# Fitting a minibinder to a periplasmic heavy metal sensor from Conchiformibius

This site poses a problem of mixed chemistry. Its largely helical surface sets basic and acidic side chains beside hydrophobic ones, so a binder has to cover the greasy parts while compensating any charges it buries. The target is a periplasmic heavy metal sensor from Conchiformibius, possibly just one domain of it, and the binder has 68 residues. All structures and binding outcomes here are computational estimates, and none has been measured.

Target sequence: MFQFVKFGAGWVLAACCAAWTAPATAFDIRPNCDIRTLGLSSSQHDKLHQRRQQYKDQLRQIQTQARQSKDTPLRQLLQKSAFDRSQALRIAQERYADDIQMTVAELNFYHDLFQMLDKSQQETWLAKCTRDFSARETTG

Starting binder: MSEKEYIKEKAKEVLKIAKEENLDSDDVFDLVQSKFAGKPIKFRLLIYELVMVNDSEVSEKLIKAYLN

Predicted starting complex, target first:
């Protein structure tokens, strides 16, 4: 609603957001393989099933708590004769708050996944299923 | 291709794989996470939910909410 209602041609904002969404960079911590390839035990499957449900629920909660930016805060910023950097920061923080929370939830999920793995699986996960950080192509 | 059509196409791709390989919901979740690793979390969650619900009326509502 908010993203597209503000602009009759929501393409411009979506394209700008897409231009800043991850190229597959050294900072990408998401699995680059299907974690099913780690050879999980039945016990690990059960624990991961429960953890996936918690993660999905957490993501849905963050989405339902998402709030539209109010016209009033933006209007107040624009109407001031001098630029109010603190108010601008608050507006930006509110706009990206759910993305930040969802990223933390994803990091928490991958951390908990890693801790469920035995040592051999952990080594495989780090070597095979995560993107190599910036050192892979330049130093490796 | 519109963003809506792109989303529908990607959900169909995942659904096809899920049916061919007889994937359960956990498998589909893992597949979506790896297949769309370069996409935002909200996009990946949307694709996953579209595949799980597999219903055109509910899917239209989910896509509309995502695009808004």
């Amino acid at each position: 609603m908010f993203q597209f209602v503000k602009f009759g041609a929501g393409w411009v904002l979506a394209a700008c957001c897409a231009a800043w969404t991850a190229p597959a960079t050294a900072f990408d911590i998401r699995p680059n393989c299907d974690i099913r390839t780690l050879g999980l035990s039945s016990s690990q499957h059960d624990k991961l099933h429960q953890r996936r449900q918690q993660y999905k629920d957490q993501l849905r909660q963050i989405q339902t708590q998402a709030r539209q930016s109010k016209d009033t805060p933006l209007r107040q910023l624009l109407q001031k004769s001098a630029f109010d950097r603190s108010q601008a920061l608050r507006i930006a923080q509110e706009r990206y708050a759910d993305d930040i929370q969802m990223t933390v939830a994803e990091l928490n999920f991958y951390h908990d996944l890693f801790q469920m793995l035995d040592k051999s699986q952990q080594e495989t996960w780090l070597a095979k299923c995560t993107r190599d950080f910036s050192a892979r192509e330049t130093t490796g | 291709m519109s963003e809506k059509e792109y989303i529908k196409e990607k959900a169909k791709e995942v659904l096809k794989i899920a049916k061919e390989e007889n994937l359960d919901s956990d498998d589909v979740f893992d597949l979506v996470q790896s297949k769309f690793a370069g996409k935002p979390i909200k996009f990946r969650l949307l694709i996953y939910e579209l595949v799980m619900v597999n219903d055109s009326e509910v899917s239209e509502k989910l896509i509309k909410a995502y695009l808004n």

The starting design, our initial running best, docks through helices 2 and 3. Binder D26, D27, D30 and E49 face target arginines, binder K42 and R44 face target carboxylates, and binder F29, I41 and L45 supply hydrophobic surface.

## 1. D26Y/D30F/R44W

With D26Y/D30F/R44W installed, the binder is predicted to be far inferior. In the starting design, binder D26 and D30 form salt bridges with target R52, and binder R44 pairs with target E106. The variant has no reliable docked arrangement. Trading those charges for bulky rings plausibly costs both electrostatics and fit, though the individual effects cannot be separated.

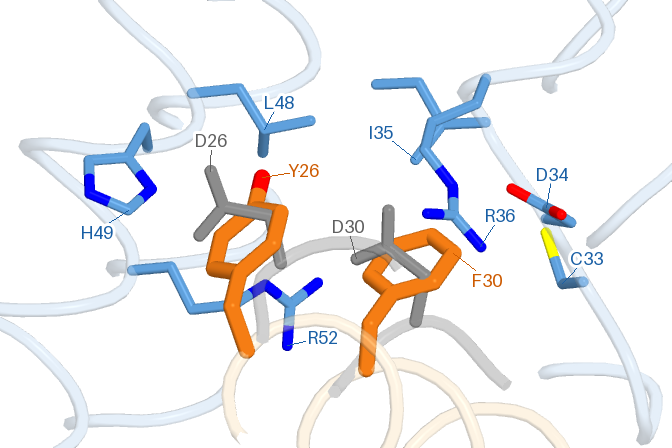
D30F and D26Y near target I35, H49 and R52, with old side chains gray, new ones orange and target residues blue. Throughout, dashed lines are the polar contacts of just the one model drawn; the discussion ignores those that don't recur across predictions.

## 2. D26Q

D26Q on the target: probable impairment. In helix 2, glutamine keeps the hydrogen bond to target H49 but exchanges the salt bridge and packing with target R52 for a hydrogen bond. Binder Q33 also loses its bond to target Y110. A neutral amide seems a poorer partner for this arginine than a carboxylate.

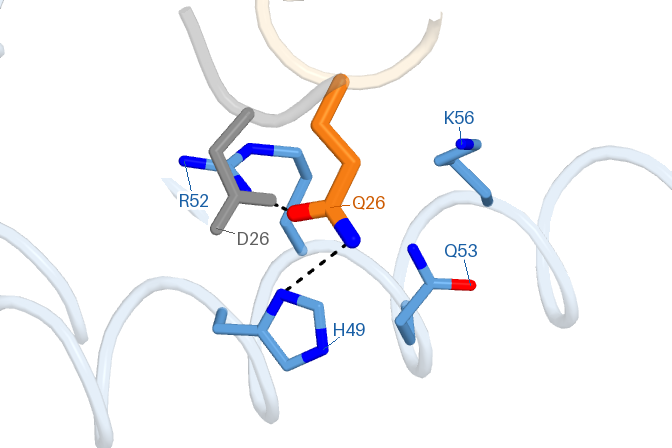
D26Q with target H49, R52, Q53 and K56.

## 3. D30S/R44E/N68V

For D30S/R44E/N68V, predicted binding is much weaker than that of the running best. The complex is too uncertain to read new contacts from. Serine cannot reproduce binder D30's salt bridge to target R52, and R44E puts an acid where the binder faced target E106, so either could hurt. The binder's terminal N68 has no consistent contact to lose.

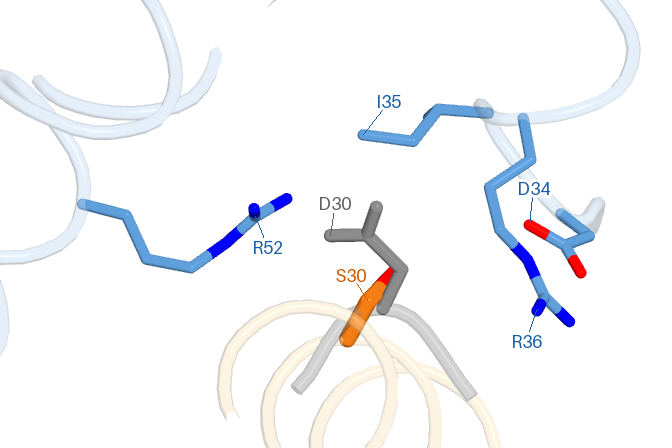
D30S beside target D34, I35, R36 and R52.

## 4. L23Y/S34A/A65F

L23Y/S34A/A65F is expected to strengthen the complex. Binder loop residue L23 only grazes target R36, whereas tyrosine lies against it and adds a hydrogen bond. Binder A34 keeps the serine's contact with target C33 and adds target D34. In helix 4, binder F65 reaches target R67, where alanine had no lasting contact.

Aromatic rings suit arginine's flat guanidinium and aliphatic stem, which may explain the gain, but the binder also repositions and no substitution is isolated. All three carry forward in the new running best.

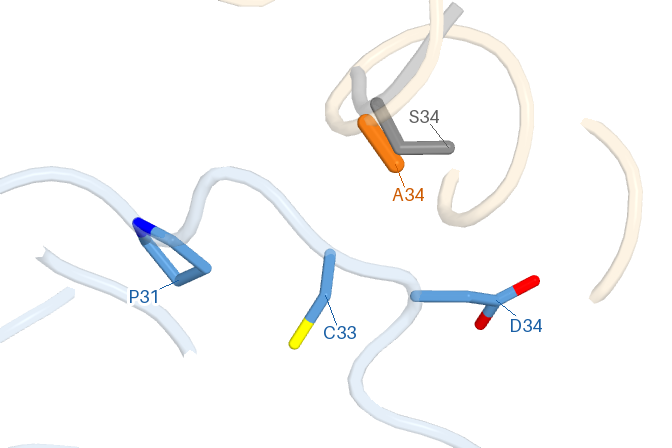
S34A next to target P31, C33 and D34.

## 5. L31N/K39R/F65Y

As a result of L31N/K39R/F65Y, predicted affinity falls sharply. Binder L31 and K39 only skim target D34 and R30, respectively, while binder F65 rests against target R67. No dependable docking emerges for the variant, and those modest contacts do not explain so large a loss.

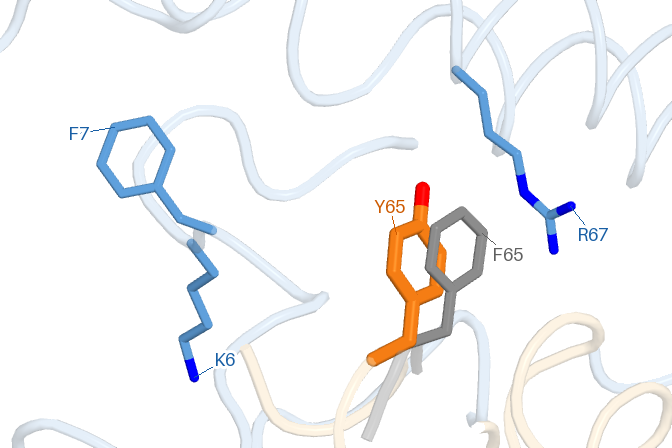
F65Y with target K6, F7 and R67.

## 6. F29P

F29P is computed to be strongly affinity-reducing. Binder F29 nestles among target R52, Y55, K56 and F109, and with proline the model finds no convincing complex. Proline removes the ring and a backbone hydrogen-bond donor within helix 2, so lost packing and a distorted helix are both plausible causes.

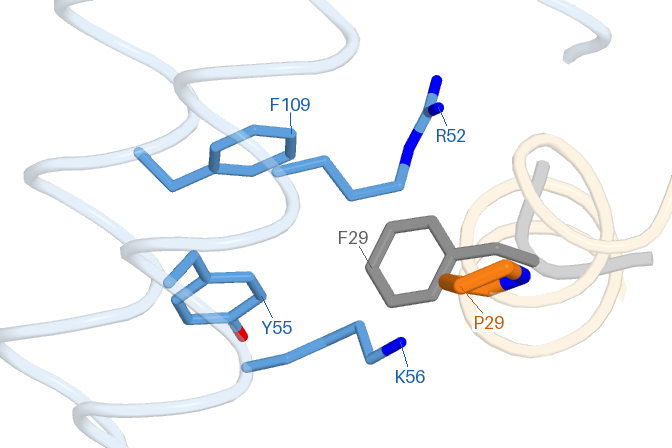
F29P among target R52, Y55, K56 and F109.

## 7. K10Y

With K10Y installed, the model gives an inferior binder. Position 10 lies in binder helix 1, and neither lysine nor tyrosine makes persistent contact with the target. The contacts leave this result unexplained.

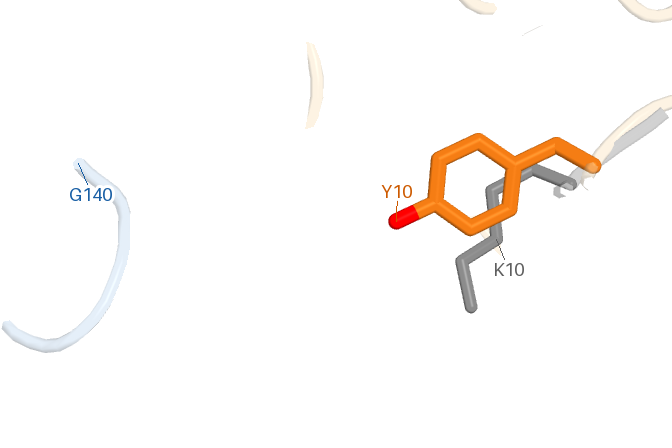
K10Y with target G140.

## 8. Y6W

Y6W on the target: probable improvement. Neither ring at this helix 1 position engages the target consistently, but the binder settles differently. Binder K42 gains a hydrogen bond to target Q63 while giving up its salt bridge to target D99. Binder K64 and F65 gain backbone hydrogen bonds to target R67 and Q63, respectively, and binder R44 no longer sits near the like-charged target R30.

The benefit looks indirect, perhaps arising from the binder's internal packing. Y6W joins the running best.

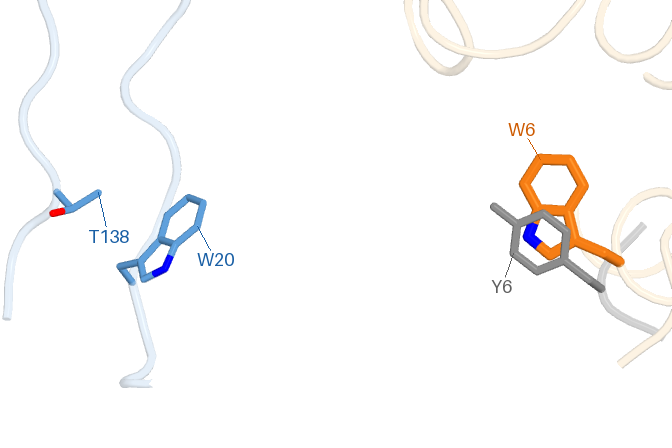
Y6W with target W20 and T138.

## 9. Q33V

The Q33V variant's modelled binding is much weaker than that of the running best. Binder Q33 hydrogen-bonds to target Y110, which valine can only lean against. Binder F29 also loses target F109, and binder K42 loses target Q63. A short, branched side chain lacks glutamine's reach and polarity and is less comfortable in a helix, any of which could matter.

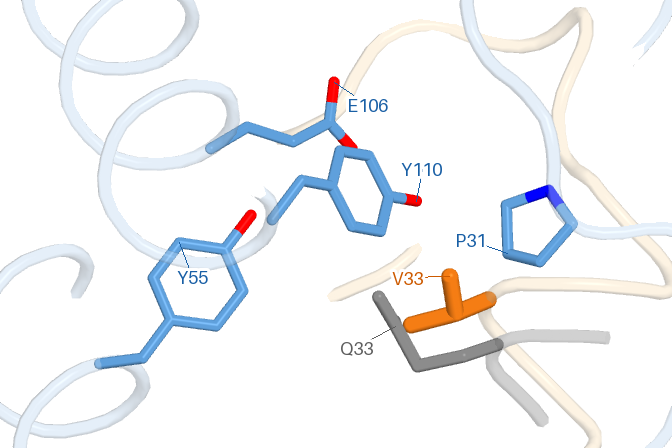
Q33V near target P31, Y55, E106 and Y110.

## 10. F65N

F65N is expected to weaken the complex. Phenylalanine covers target Q63, T64 and R67, while asparagine merely brushes R67. The backbone hydrogen bonds from binder positions 64 and 65 disappear, as does binder L45's contact with target L59. Binder K42 swaps target Q63 for D99. The ring probably holds helix 4 close enough for its backbone to bond.

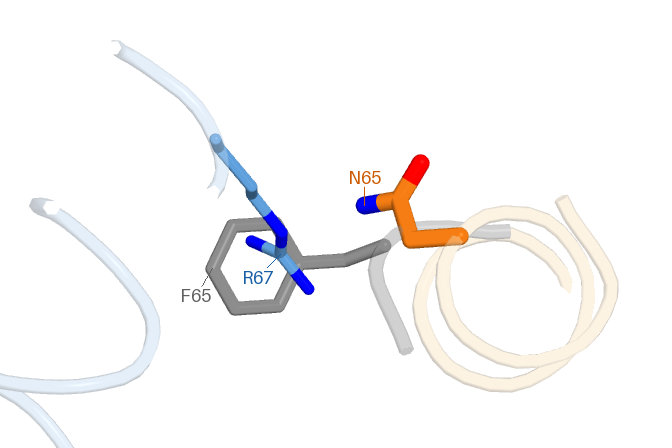
F65N beside target R67, with the old binder superimposed on the new pose.

## 11. A37S

With A37S, predicted affinity holds about level. Alanine in this binder loop lightly touches target P31 and N32, and serine sits more snugly against N32 without adding a hydrogen bond. Either small residue seems acceptable, and the running best keeps alanine.

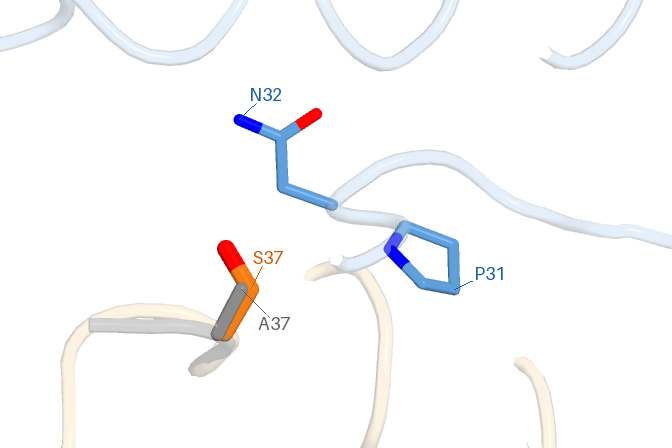
A37S next to target P31 and N32.

## 12. Y23A/Y66M/N68D

Y23A/Y66M/N68D is computed to be affinity-reducing. Alanine gives up binder Y23's packing and hydrogen bond with target R36. Binder M66 retains contact with target Q63 and adds a backbone bond to it, but binder K42, K64 and F65 lose their hydrogen bonds. Position 68 stays marginal. The loss could stem from either region.

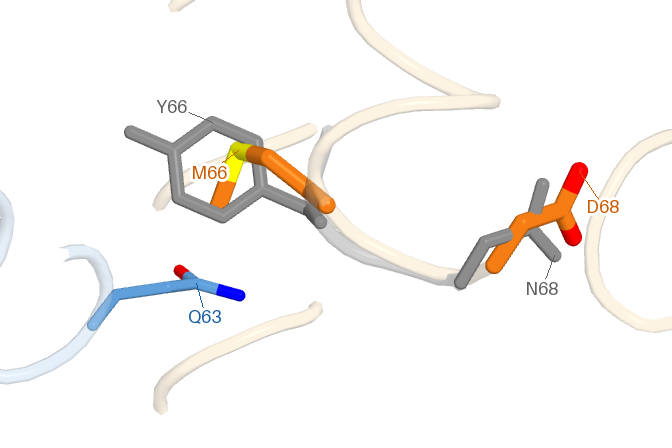
Y66M and N68D with target Q63, the old binder overlaid on the new pose.

## 13. I41W

With I41W installed, the binder is predicted to be far inferior. Isoleucine in helix 3 fits against target L59, M102 and E106. Tryptophan keeps M102 but otherwise turns to target Q63 and D99, hydrogen-bonding to the latter. Binder F29 loses target F109, and binder K42 loses its salt bridge to target D98. The indole appears too large for this spot, even with a new hydrogen bond.

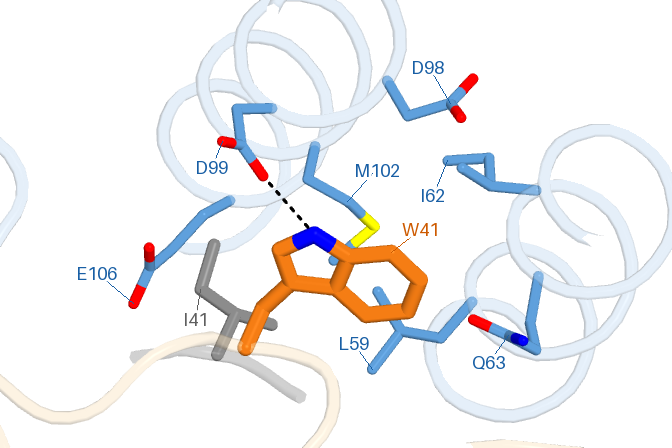
I41W among target L59, Q63, D99, M102 and E106.

## 14. Y23F/I41V/F65S

Y23F/I41V/F65S on the target: probable severe impairment. Without the hydroxyl, binder residue 23 no longer holds target R36. Binder S65 keeps the backbone bond to target Q63 but none of the ring's packing, while binder V41 retains isoleucine's partners. The binder moves, gaining a salt bridge from its D30 to target R36 but losing packing against target I35, H49 and F109. The contacts point toward positions 23 and 65, without clearing valine.

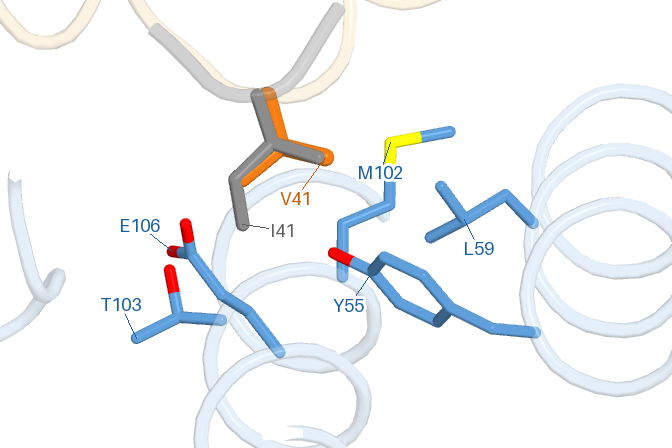
I41V with target Y55, L59, M102, T103 and E106.

## 15. L31S/K42Q/F65L

For L31S/K42Q/F65L, modelled binding is far below that of the running best. Binder Q42 hydrogen-bonds to target D98 and D99, but lysine's salt bridge and its bond to target Q63 are gone. Binder L65 only grazes target R67, and neighboring binder K64 and Y66 lose contacts too. Position 31 stays peripheral. Both the lost charge and the loosened helix 4 may contribute.

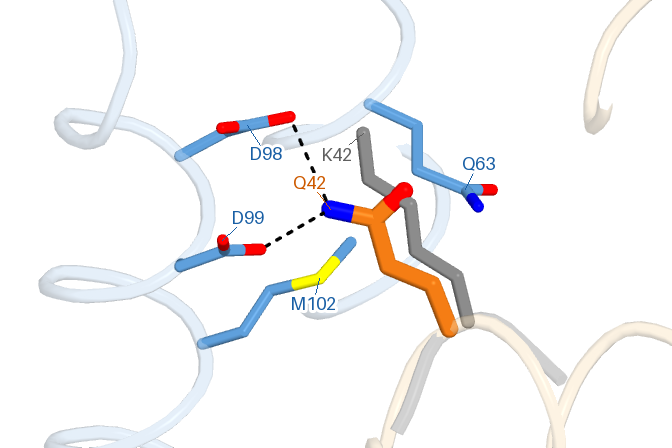
K42Q facing target Q63, D98, D99 and M102.

## 16. K42R/R44Q/F65L

K42R/R44Q/F65L is expected to weaken the complex greatly. Binder R42 pairs with target D99 instead of D98, binder Q44 loses the salt bridge to target E106, and binder L65 scarcely reaches target Q63. As the binder reorients, its D26 gains a salt bridge to target K56, but its Y23 loses target R36. With so much moving, no single cause can be assigned.

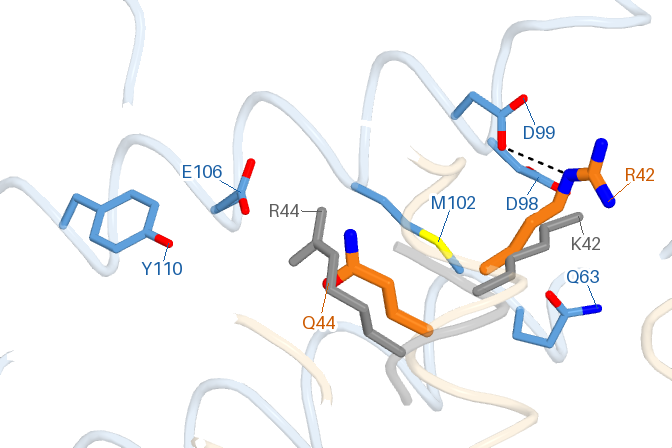
K42R and R44Q near target Q63, D98, D99, M102 and E106.

## 17. K42R

With K42R alone, computed affinity is essentially unchanged. Arginine keeps the hydrogen bond to target Q63 and the contact with target M102, moving the salt bridge from target D98 to D99. Either long cation seems to serve, which points to R44Q, F65L or the combination as the trouble in variant 16. The running best retains lysine.

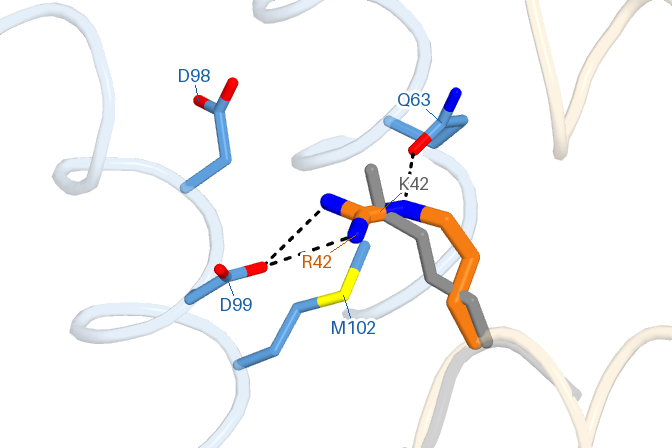
K42R beside target Q63, D98, D99 and M102.

## 18. D26G/E49D/K64Q

D26G/E49D/K64Q is predicted to be strongly affinity-reducing. Glycine forfeits binder D26's bonds to target H49 and R52 and may loosen helix 2. Binder D49 preserves the salt bridge to target R60, whereas binder Q64 loses the backbone bond to target R67. Given variant 2, position 26 is a likely contributor.

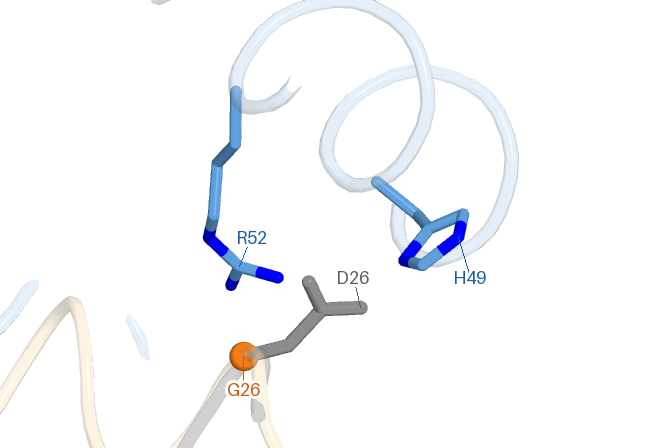
D26G with target H49 and R52.

## 19. D30V/K64W/Y66I

With D30V/K64W/Y66I installed, the model gives a far inferior binder. Valine removes binder D30's possible repulsion with target D34, but also its salt bridge to target R52 and packing against target I35 and R36. Binder W64 loses the backbone bond to target R67, and binder I66 only skims target Q63 and R67. The binder slides, and its Y23 releases target R36. Relieving the charge clash apparently cannot offset these losses.

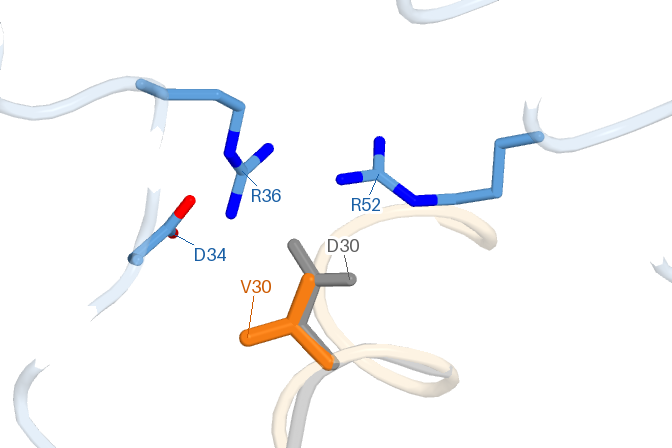
D30V near target D34, R36 and R52, with the old binder aligned to the new pose.

## What this target wants from a binder

The overall best is variant 8, carrying Y6W/L23Y/S34A/A65F. Its interface is modelled with confidence, and it is predicted to bind far better than the starting design.

Final binder: MSEKEWIKEKAKEVLKIAKEENYDSDDVFDLVQAKFAGKPIKFRLLIYELVMVNDSEVSEKLIKFYLN

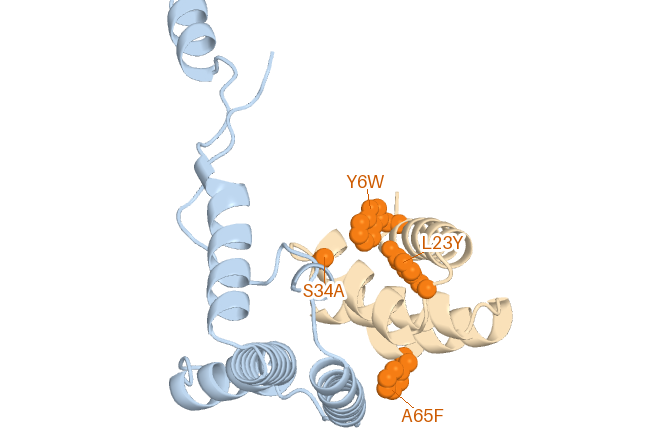
The final complex, with the target pale blue, the binder pale orange and side chains that differ from the start as orange spheres.

The predictions favor a hydrophobic center framed by matched charges. Binder F29 lies against target Y55 and F109, and position 41 suits a medium aliphatic side chain against target L59 and M102. Around them, the favored pattern is aspartate at binder 26 for target H49 and R52, glutamine at 33 for target Y110, and lysine or arginine at 42 for target D98 or D99. Binder D30 and R44 look worth keeping, though neither was changed alone.

At the edges, the models favor aromatics against arginines: binder F65 on target R67 and, less directly supported, binder Y23 on target R36. Tryptophan at binder 6 appears to help indirectly, and position 37 accepts alanine or serine. The predictions argue against neutralizing the paired charges, putting proline at 29 or valine at 33, crowding 41 with tryptophan, or removing the ring at 65.